Engineer: How does a binder grip a site where charged side chains, exposed backbone and nonpolar patches lie side by side? The target is an immunity protein 35 domain-containing protein from Nocardia, and the binder is a nanobody, numbered sequentially along its chain.

Target sequence: MSGVKFVRRVDGLTYEFVREGDAYGFPSYRRVDHDLWCRRLPDFGWVVCNAADEVSSRPFDEPGQGEFPPEGVWVSRKGAQSYVYDLVRADPRAATGSGIR

Starting nanobody: QVQLVESGGGLVQAGGSLRLSCAASGFTSNLYTMAWFRRAPGKEREFVAAIILLNGRTYYADSVKGRFTISRDHAKNTVSLQMNSLRPEDTAVYYCAADRVTPDNPGAADDYAYWGQGTRVTVSA

A model of the two together, with the target as the first chain:
């Protein structure tokens, strides 16, 4: 499992996270050139956090359970503002089906 | 259906102690941050203390540091505020606040999505 993308619903702005090691026994994904991680935290499930585990985003419905970040709706906070994203699992090979060649 | 309920307020003499509690219910996932704010008559709501439930890290307003202690009981979805060496200026309605993520500023009320109805603390001279 190589990565995930967060697509912001309001404007389609996309952030890519690429697998970089493991944390707490599960894959850890880092946003390219940024101190943000998608990790599965004990008792809190899959989240977006910084290196100090300060959480900024979580799945909308249930806490993320399972081996990989759950696809679907995530909510992020930035100050008093909330942003809605769709998480999609980015398979670099599948994502380049039209773009490898 | 989700709610935060404060308890433990009351009347106490200056120099005394009180312990406030806040119980969270109706949440399907763990809250990440819980906090106490207070509002004295005629004043704006001000930050008192916050705790990160994952790791127990705490934050305090300077006016209460060394006198108040926030603590968690993760198994009961409860946080407490132990208030020692109480002063008349500590008189206020105390509110529990919570959020599902880390606030940018633990002292900013606007960074918390969930609020209790408050419990009154009166410290007499």
């Amino acid at each position: 499992m190589s990565g995930v993308k967060f697509v912001r619903r309001v404007d389609g702005l996309t952030y890519e996270f690429v697998r970089e090691g493991d944390a707490y026994g599960f894959p850890s994904y880092r946003r390219v050139d940024h101190d943000l991680w998608c990790r599965r935290l004990p008792d809190f499930g899959w989240v977006v956090c910084n290196a100090a585990d300060e959480v900024s985003s979580r799945p909308f419905d249930e806490p993320g359970q399972g081996e990989f970040p759950p696809e679907g709706v995530w909510v992020s906070r930035k100050g008093a503002q909330s942003y809605v994203y769709d998480l999609v699992r980015a398979d670099p090979r599948a994502a380049t089906g039209s773009g490898i060649r | 259906q989700v709610q935060l309920v404060e308890s433990g307020g009351g009347l106490v003499q200056a120099g005394g102690s009180l312990r406030l509690s806040c119980a969270a219910s109706g949440f399907t996932s763990n809250l990440y941050t819980m906090a106490w704010f207070r509002r004295a008559p005629g004043k704006e709501r001000e930050f008192v203390a916050a705790i990160i439930l994952l790791n127990g890290r705490t934050y305090y307003a300077d006016s209460v540091k060394g006198r108040f202690t926030i603590s968690r009981d993760h198994a009961k979805n409860t946080v407490s505020l132990q208030m020692n060496s109480l002063r008349p200026e500590d008189t206020a309605v105390y509110y529990c606040a919570a959020d599902r993520v880390t606030p940018d500023n633990p002292g900013a009320a606007d960074d918390y999505a969930y609020w209790g109805q408050g419990t009154r603390v009166t410290v007499s001279a």

Analyst: It has to cover the nonpolar surface while giving buried polar groups new partners. All the structures and binding effects we discuss are computed, not measured. Each variant is compared with the parent sequence, the best design so far, and only improvements are carried forward.

Engineer: Does the V101K variant gain or lose affinity compared with the parent sequence?

Analyst: It loses predicted affinity. Val101, in the binder's CDR3 loop, rests against target Val55, Ser56, Arg58 and Arg77. The variant has no reliable pose, but a positive charge between those arginines is probably unwelcome.

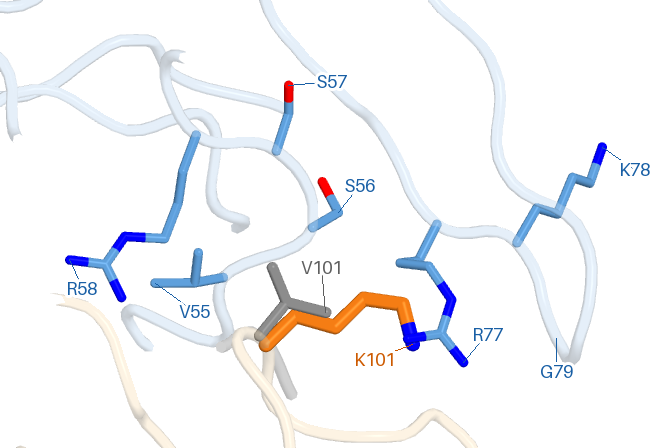
V101K is laid onto the parent's pose, with the old side chain gray, the new one orange and target residues, including Val55, Arg58 and Arg77, blue. Each close-up shows one of several predicted models, with close polar atoms joined by dashes; a bond that most other predictions lack is treated as absent in the text.

Engineer: Tell me whether L54R gains or loses affinity.

Analyst: It is predicted to lose affinity. Leu54 in CDR2 lies against target Phe44. Arginine's placement is uncertain, though a long, charged side chain may fit poorly beside that ring.

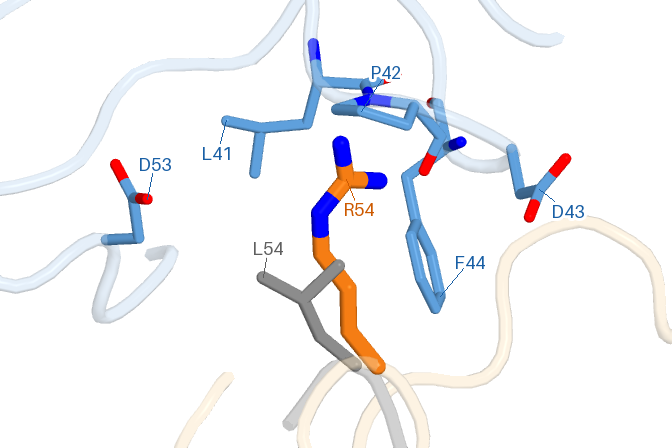
L54R is laid onto the parent's pose near target Leu41, Phe44 and Asp53.

Engineer: Would L53V hurt the binder's grip?

Analyst: Yes, it should weaken binding, according to the prediction. Leu53 in CDR2 only grazes target Phe44, and the variant has no dependable pose, so the contacts don't explain the loss.

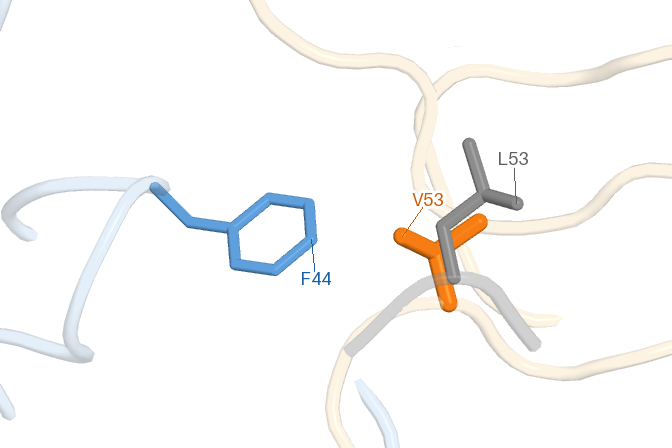
L53V is shown beside target Phe44.

Engineer: For V101F, which way does binding move?

Analyst: Downward: modelled binding deteriorates. The ring's contacts are uncertain. In this parent, it may fail to reproduce valine's fit against target Val55 and Arg77 while offering no polar bond in return.

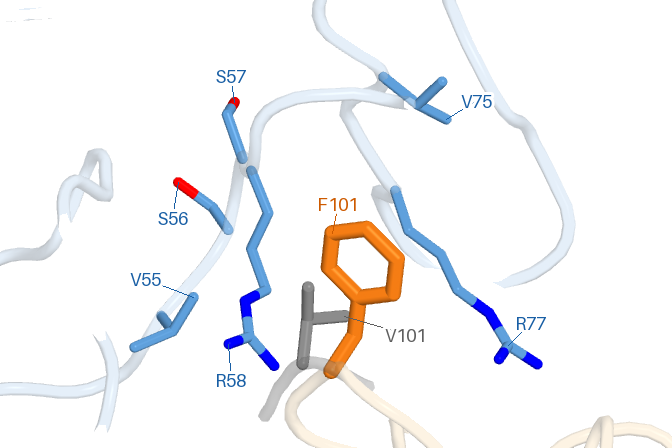
V101F is shown among target Val55, Arg58, Val75 and Arg77.

Engineer: Explain whether N30I+V101I gains or loses affinity against the parent sequence.

Analyst: It loses computed affinity, with no trustworthy pose. Asn30 in CDR1 touches target Phe44 and hydrogen-bonds to the backbone of target Asp43, which an isoleucine side chain cannot do. Binder position 101 also grows, so neither mutation can be blamed alone.

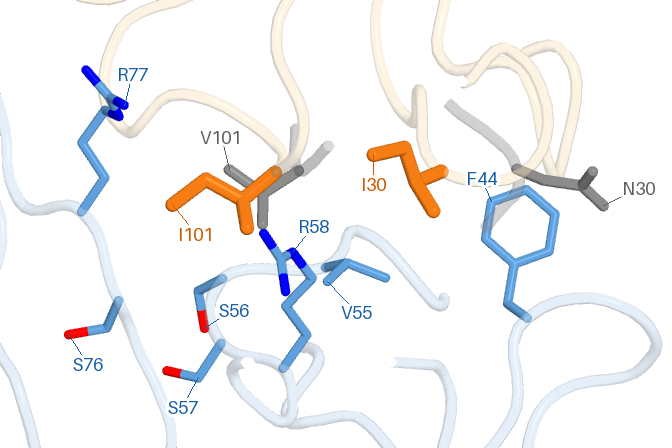
N30I+V101I is shown with target Phe44, Val55, Arg58 and Arg77.

Engineer: Does T102V gain or lose affinity?

Analyst: It is expected to lose affinity. Thr102 in CDR3 sits against target Glu54 and bonds to the backbone of target Val55 through both its own backbone and its hydroxyl. The new contacts are unclear, but valine has nearly the same shape, suggesting that the hydroxyl matters.

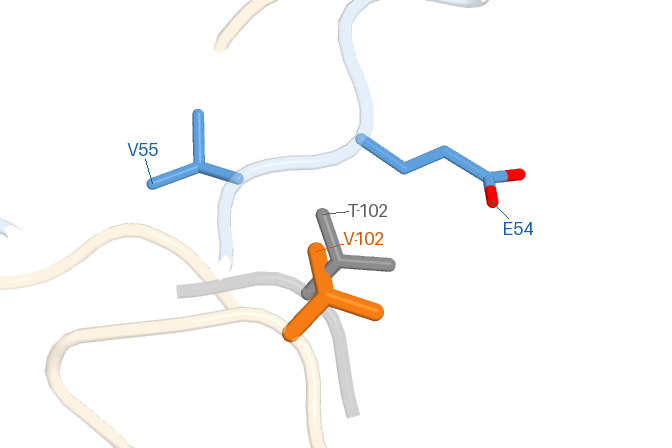
T102V is shown beside target Glu54 and Val55.

Engineer: Would D99L hurt the grip on the target?

Analyst: Yes, predicted binding weakens. Asp99 in CDR3 forms a salt bridge with target Arg77. The variant cannot be placed reliably, but leucine has no charge to offer that arginine, a likely cause.

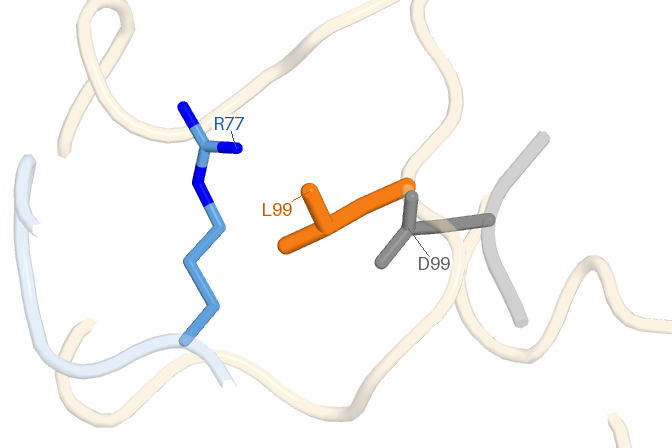
D99L is shown beside target Arg77.

Engineer: For T28E+D104Y, indicate the direction of any change in binding.

Analyst: Downward in the prediction, with the pose unresolved. Thr28 in CDR1 has no steady target contact, while Asp104 in CDR3 touches target Gly79 and hydrogen-bonds to its backbone. Losing that bond could matter, but the mutations' effects cannot be separated.

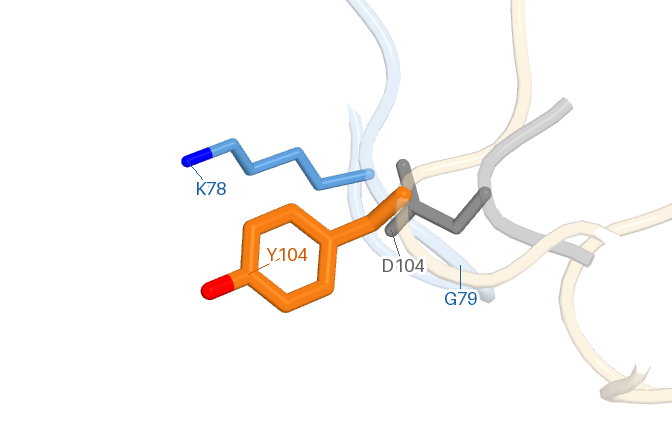
D104Y is shown near target Lys78 and Gly79.

Engineer: Compared with the parent sequence, does R100T gain or lose affinity?

Analyst: It loses modelled affinity. Arg100 in CDR3 lies against target Arg58 despite their like charges, bonds to it through its own backbone, and reaches the backbone of target Pro59 with its side chain. Threonine's contacts are unknown, but it is probably too short for that reach.

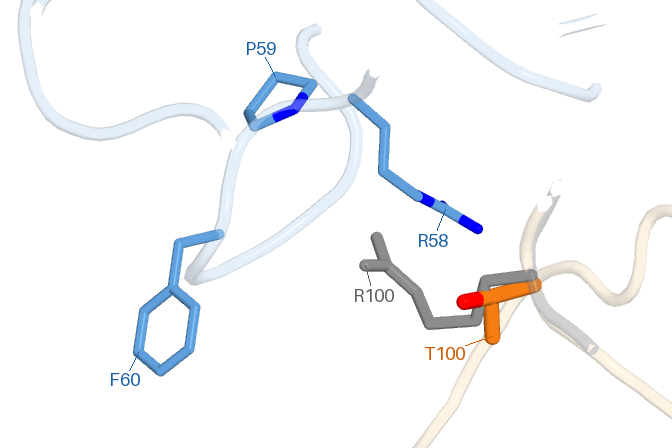
R100T is shown with target Arg58, Pro59 and Phe60.

Engineer: Tell me whether Y112R gains or loses affinity.

Analyst: It loses predicted affinity. Tyr112 in CDR3 only brushes target Arg77, and no clear pose emerges for the variant. Charge repulsion is possible, but the contacts don't settle the cause.

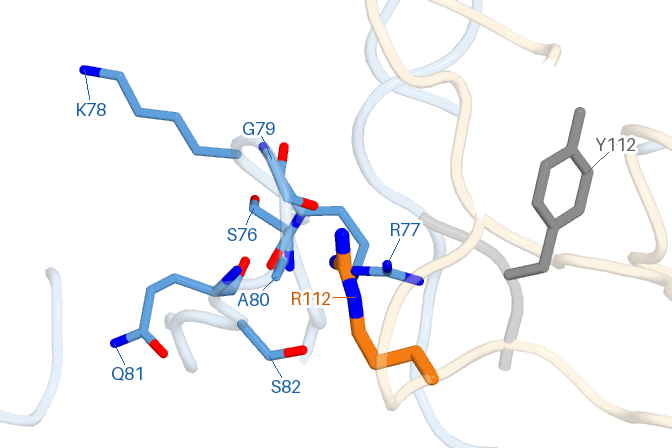
Y112R is laid onto the parent's pose near target Arg77, Gly79 and Ala80.

Engineer: Would R100Q hurt the binder's grip?

Analyst: Yes, weaker binding is expected, and the pose is uncertain. Glutamine removes the like charge beside target Arg58, yet arginine's packing there and its bond to target Pro59 seem to outweigh any repulsion.

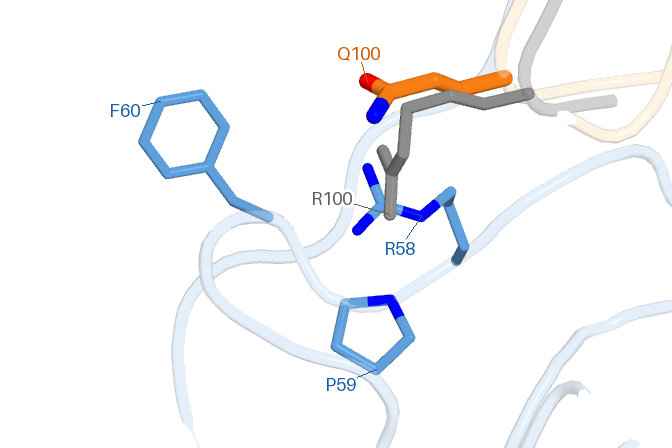
R100Q is shown with target Arg58, Pro59 and Phe60.

Engineer: Which way does binding go with D99A+D110K?

Analyst: Downward: computed binding deteriorates, without a settled pose. Alanine removes the salt bridge to target Arg77. Lysine reverses the charge of CDR3's Asp110, which skims target Arg77 and Ala80. Either mutation could make the loop a poorer match for that arginine.

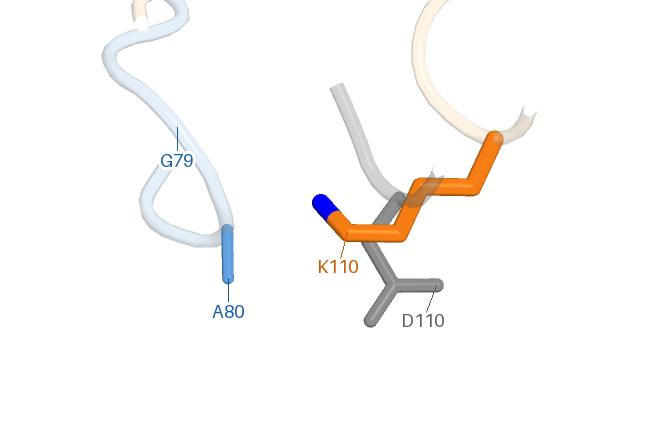
D110K is shown near target Gly79 and Ala80.

Engineer: Explain whether Y32Q gains or loses affinity relative to the parent sequence.

Analyst: It loses predicted affinity. Tyr32 in CDR1 nestles against target Phe44 and Val55 and hydrogen-bonds to the backbone of target Asp53. Glutamine cannot be positioned with confidence, but it probably cannot supply both that packing and that reach.

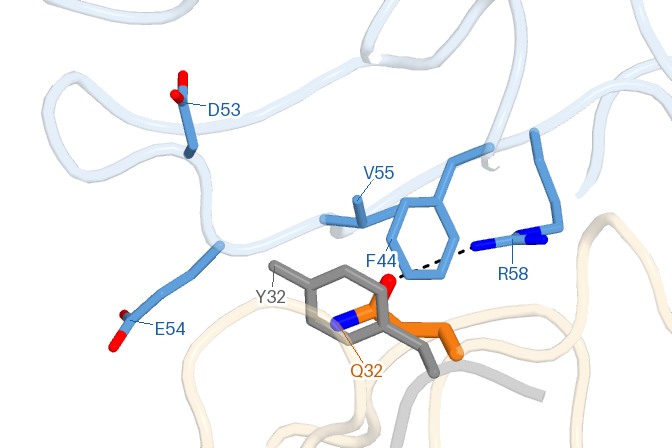
Y32Q is shown among target Phe44, Asp53 and Val55.

Engineer: Does L54G gain or lose affinity?

Analyst: It gains a great deal of predicted affinity and becomes the parent sequence. Glycine gives up most of leucine's contact with target Phe44. However, binder Tyr32 now reaches target Leu41, and binder Asn55 hydrogen-bonds to the backbone of target Ala52. Less bulk or more backbone freedom may let these neighbours settle closer.

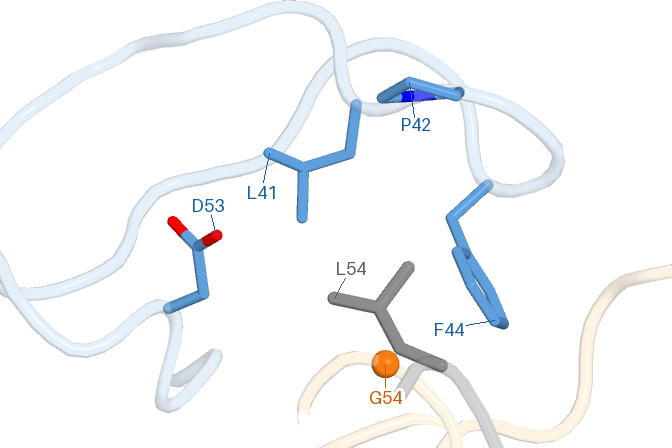
L54G is shown near target Leu41, Phe44 and Asp53.

Engineer: Would N30S hurt the grip?

Analyst: No, predicted binding holds about steady, so the parent sequence stays. In this parent, binder Asn30 keeps only a bond from its backbone to target Arg58. Serine retains it, adds a side-chain bond to Arg58 and touches target Phe44, yet these contacts bring no clear benefit.

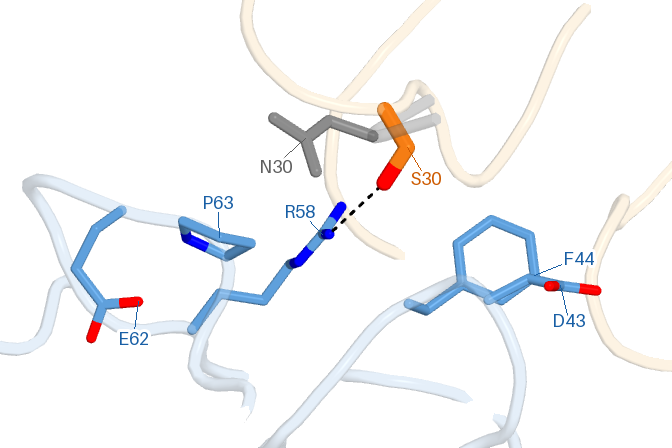
N30S is shown with target Asp43, Phe44 and Arg58.

Engineer: For N30S+V101Y, indicate the direction of any change in binding.

Analyst: Upward: modelled binding improves, and both mutations are kept. Binder Ser30 makes the contacts just described. Binder Tyr101 keeps valine's partners, adds target Ser57 and Val75, and hydrogen-bonds to Val75's backbone. Since N30S alone changes little, tyrosine probably drives the gain, though it may depend on serine. Its hydroxyl could explain the contrast with phenylalanine, but that variant also lacks L54G and N30S.

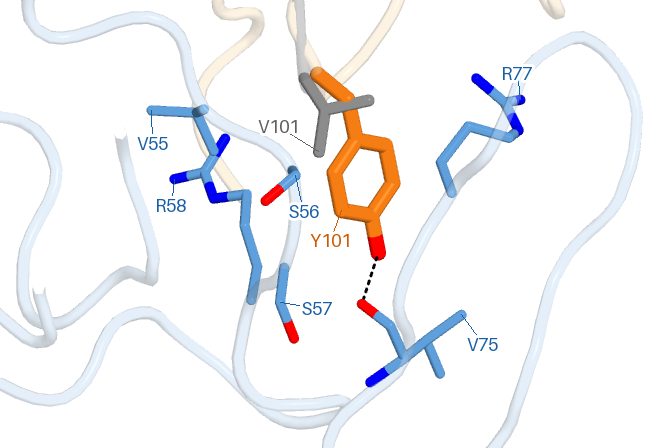
V101Y is shown among target Val55, Ser57, Val75 and Arg77.

Engineer: Which design ranks best overall?

Analyst: The one carrying N30S+L54G+V101Y, which is predicted to bind far better than the start.

Final nanobody: QVQLVESGGGLVQAGGSLRLSCAASGFTSSLYTMAWFRRAPGKEREFVAAIILGNGRTYYADSVKGRFTISRDHAKNTVSLQMNSLRPEDTAVYYCAADRYTPDNPGAADDYAYWGQGTRVTVSA

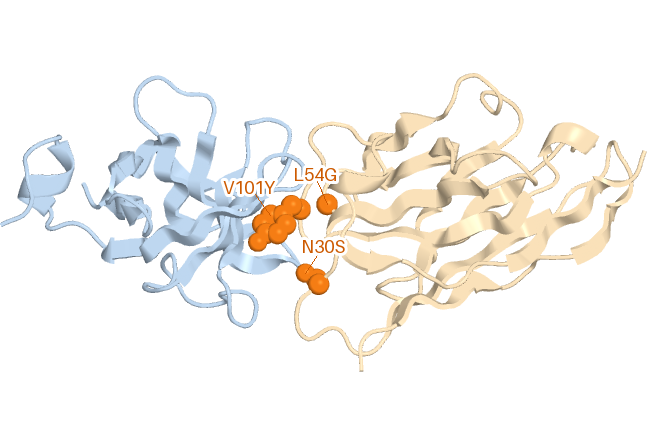
The whole final complex shows the target in pale blue and the binder in pale orange, with side chains that differ from the start as orange spheres.

Engineer: What does this target want from a binder?

Analyst: The predictions favor a CDR3 that bonds to exposed target backbone: arginine at 100 reaching Pro59, tyrosine at 101 reaching Val75, and threonine at 102 holding Val55. They also favor an acid at binder position 99, facing target Arg77. In CDR1, Tyr32 combines ring packing on target Phe44 with a bond to the target backbone, while position 30 accepts a small polar side chain. In CDR2, they favor leucine at 53 and especially glycine at 54, apparently to make room for neighbouring contacts.

They disfavor bulk at binder position 54, positive charge at 101 or 112, shorter side chains at 100, and nonpolar replacements at 99 or 102.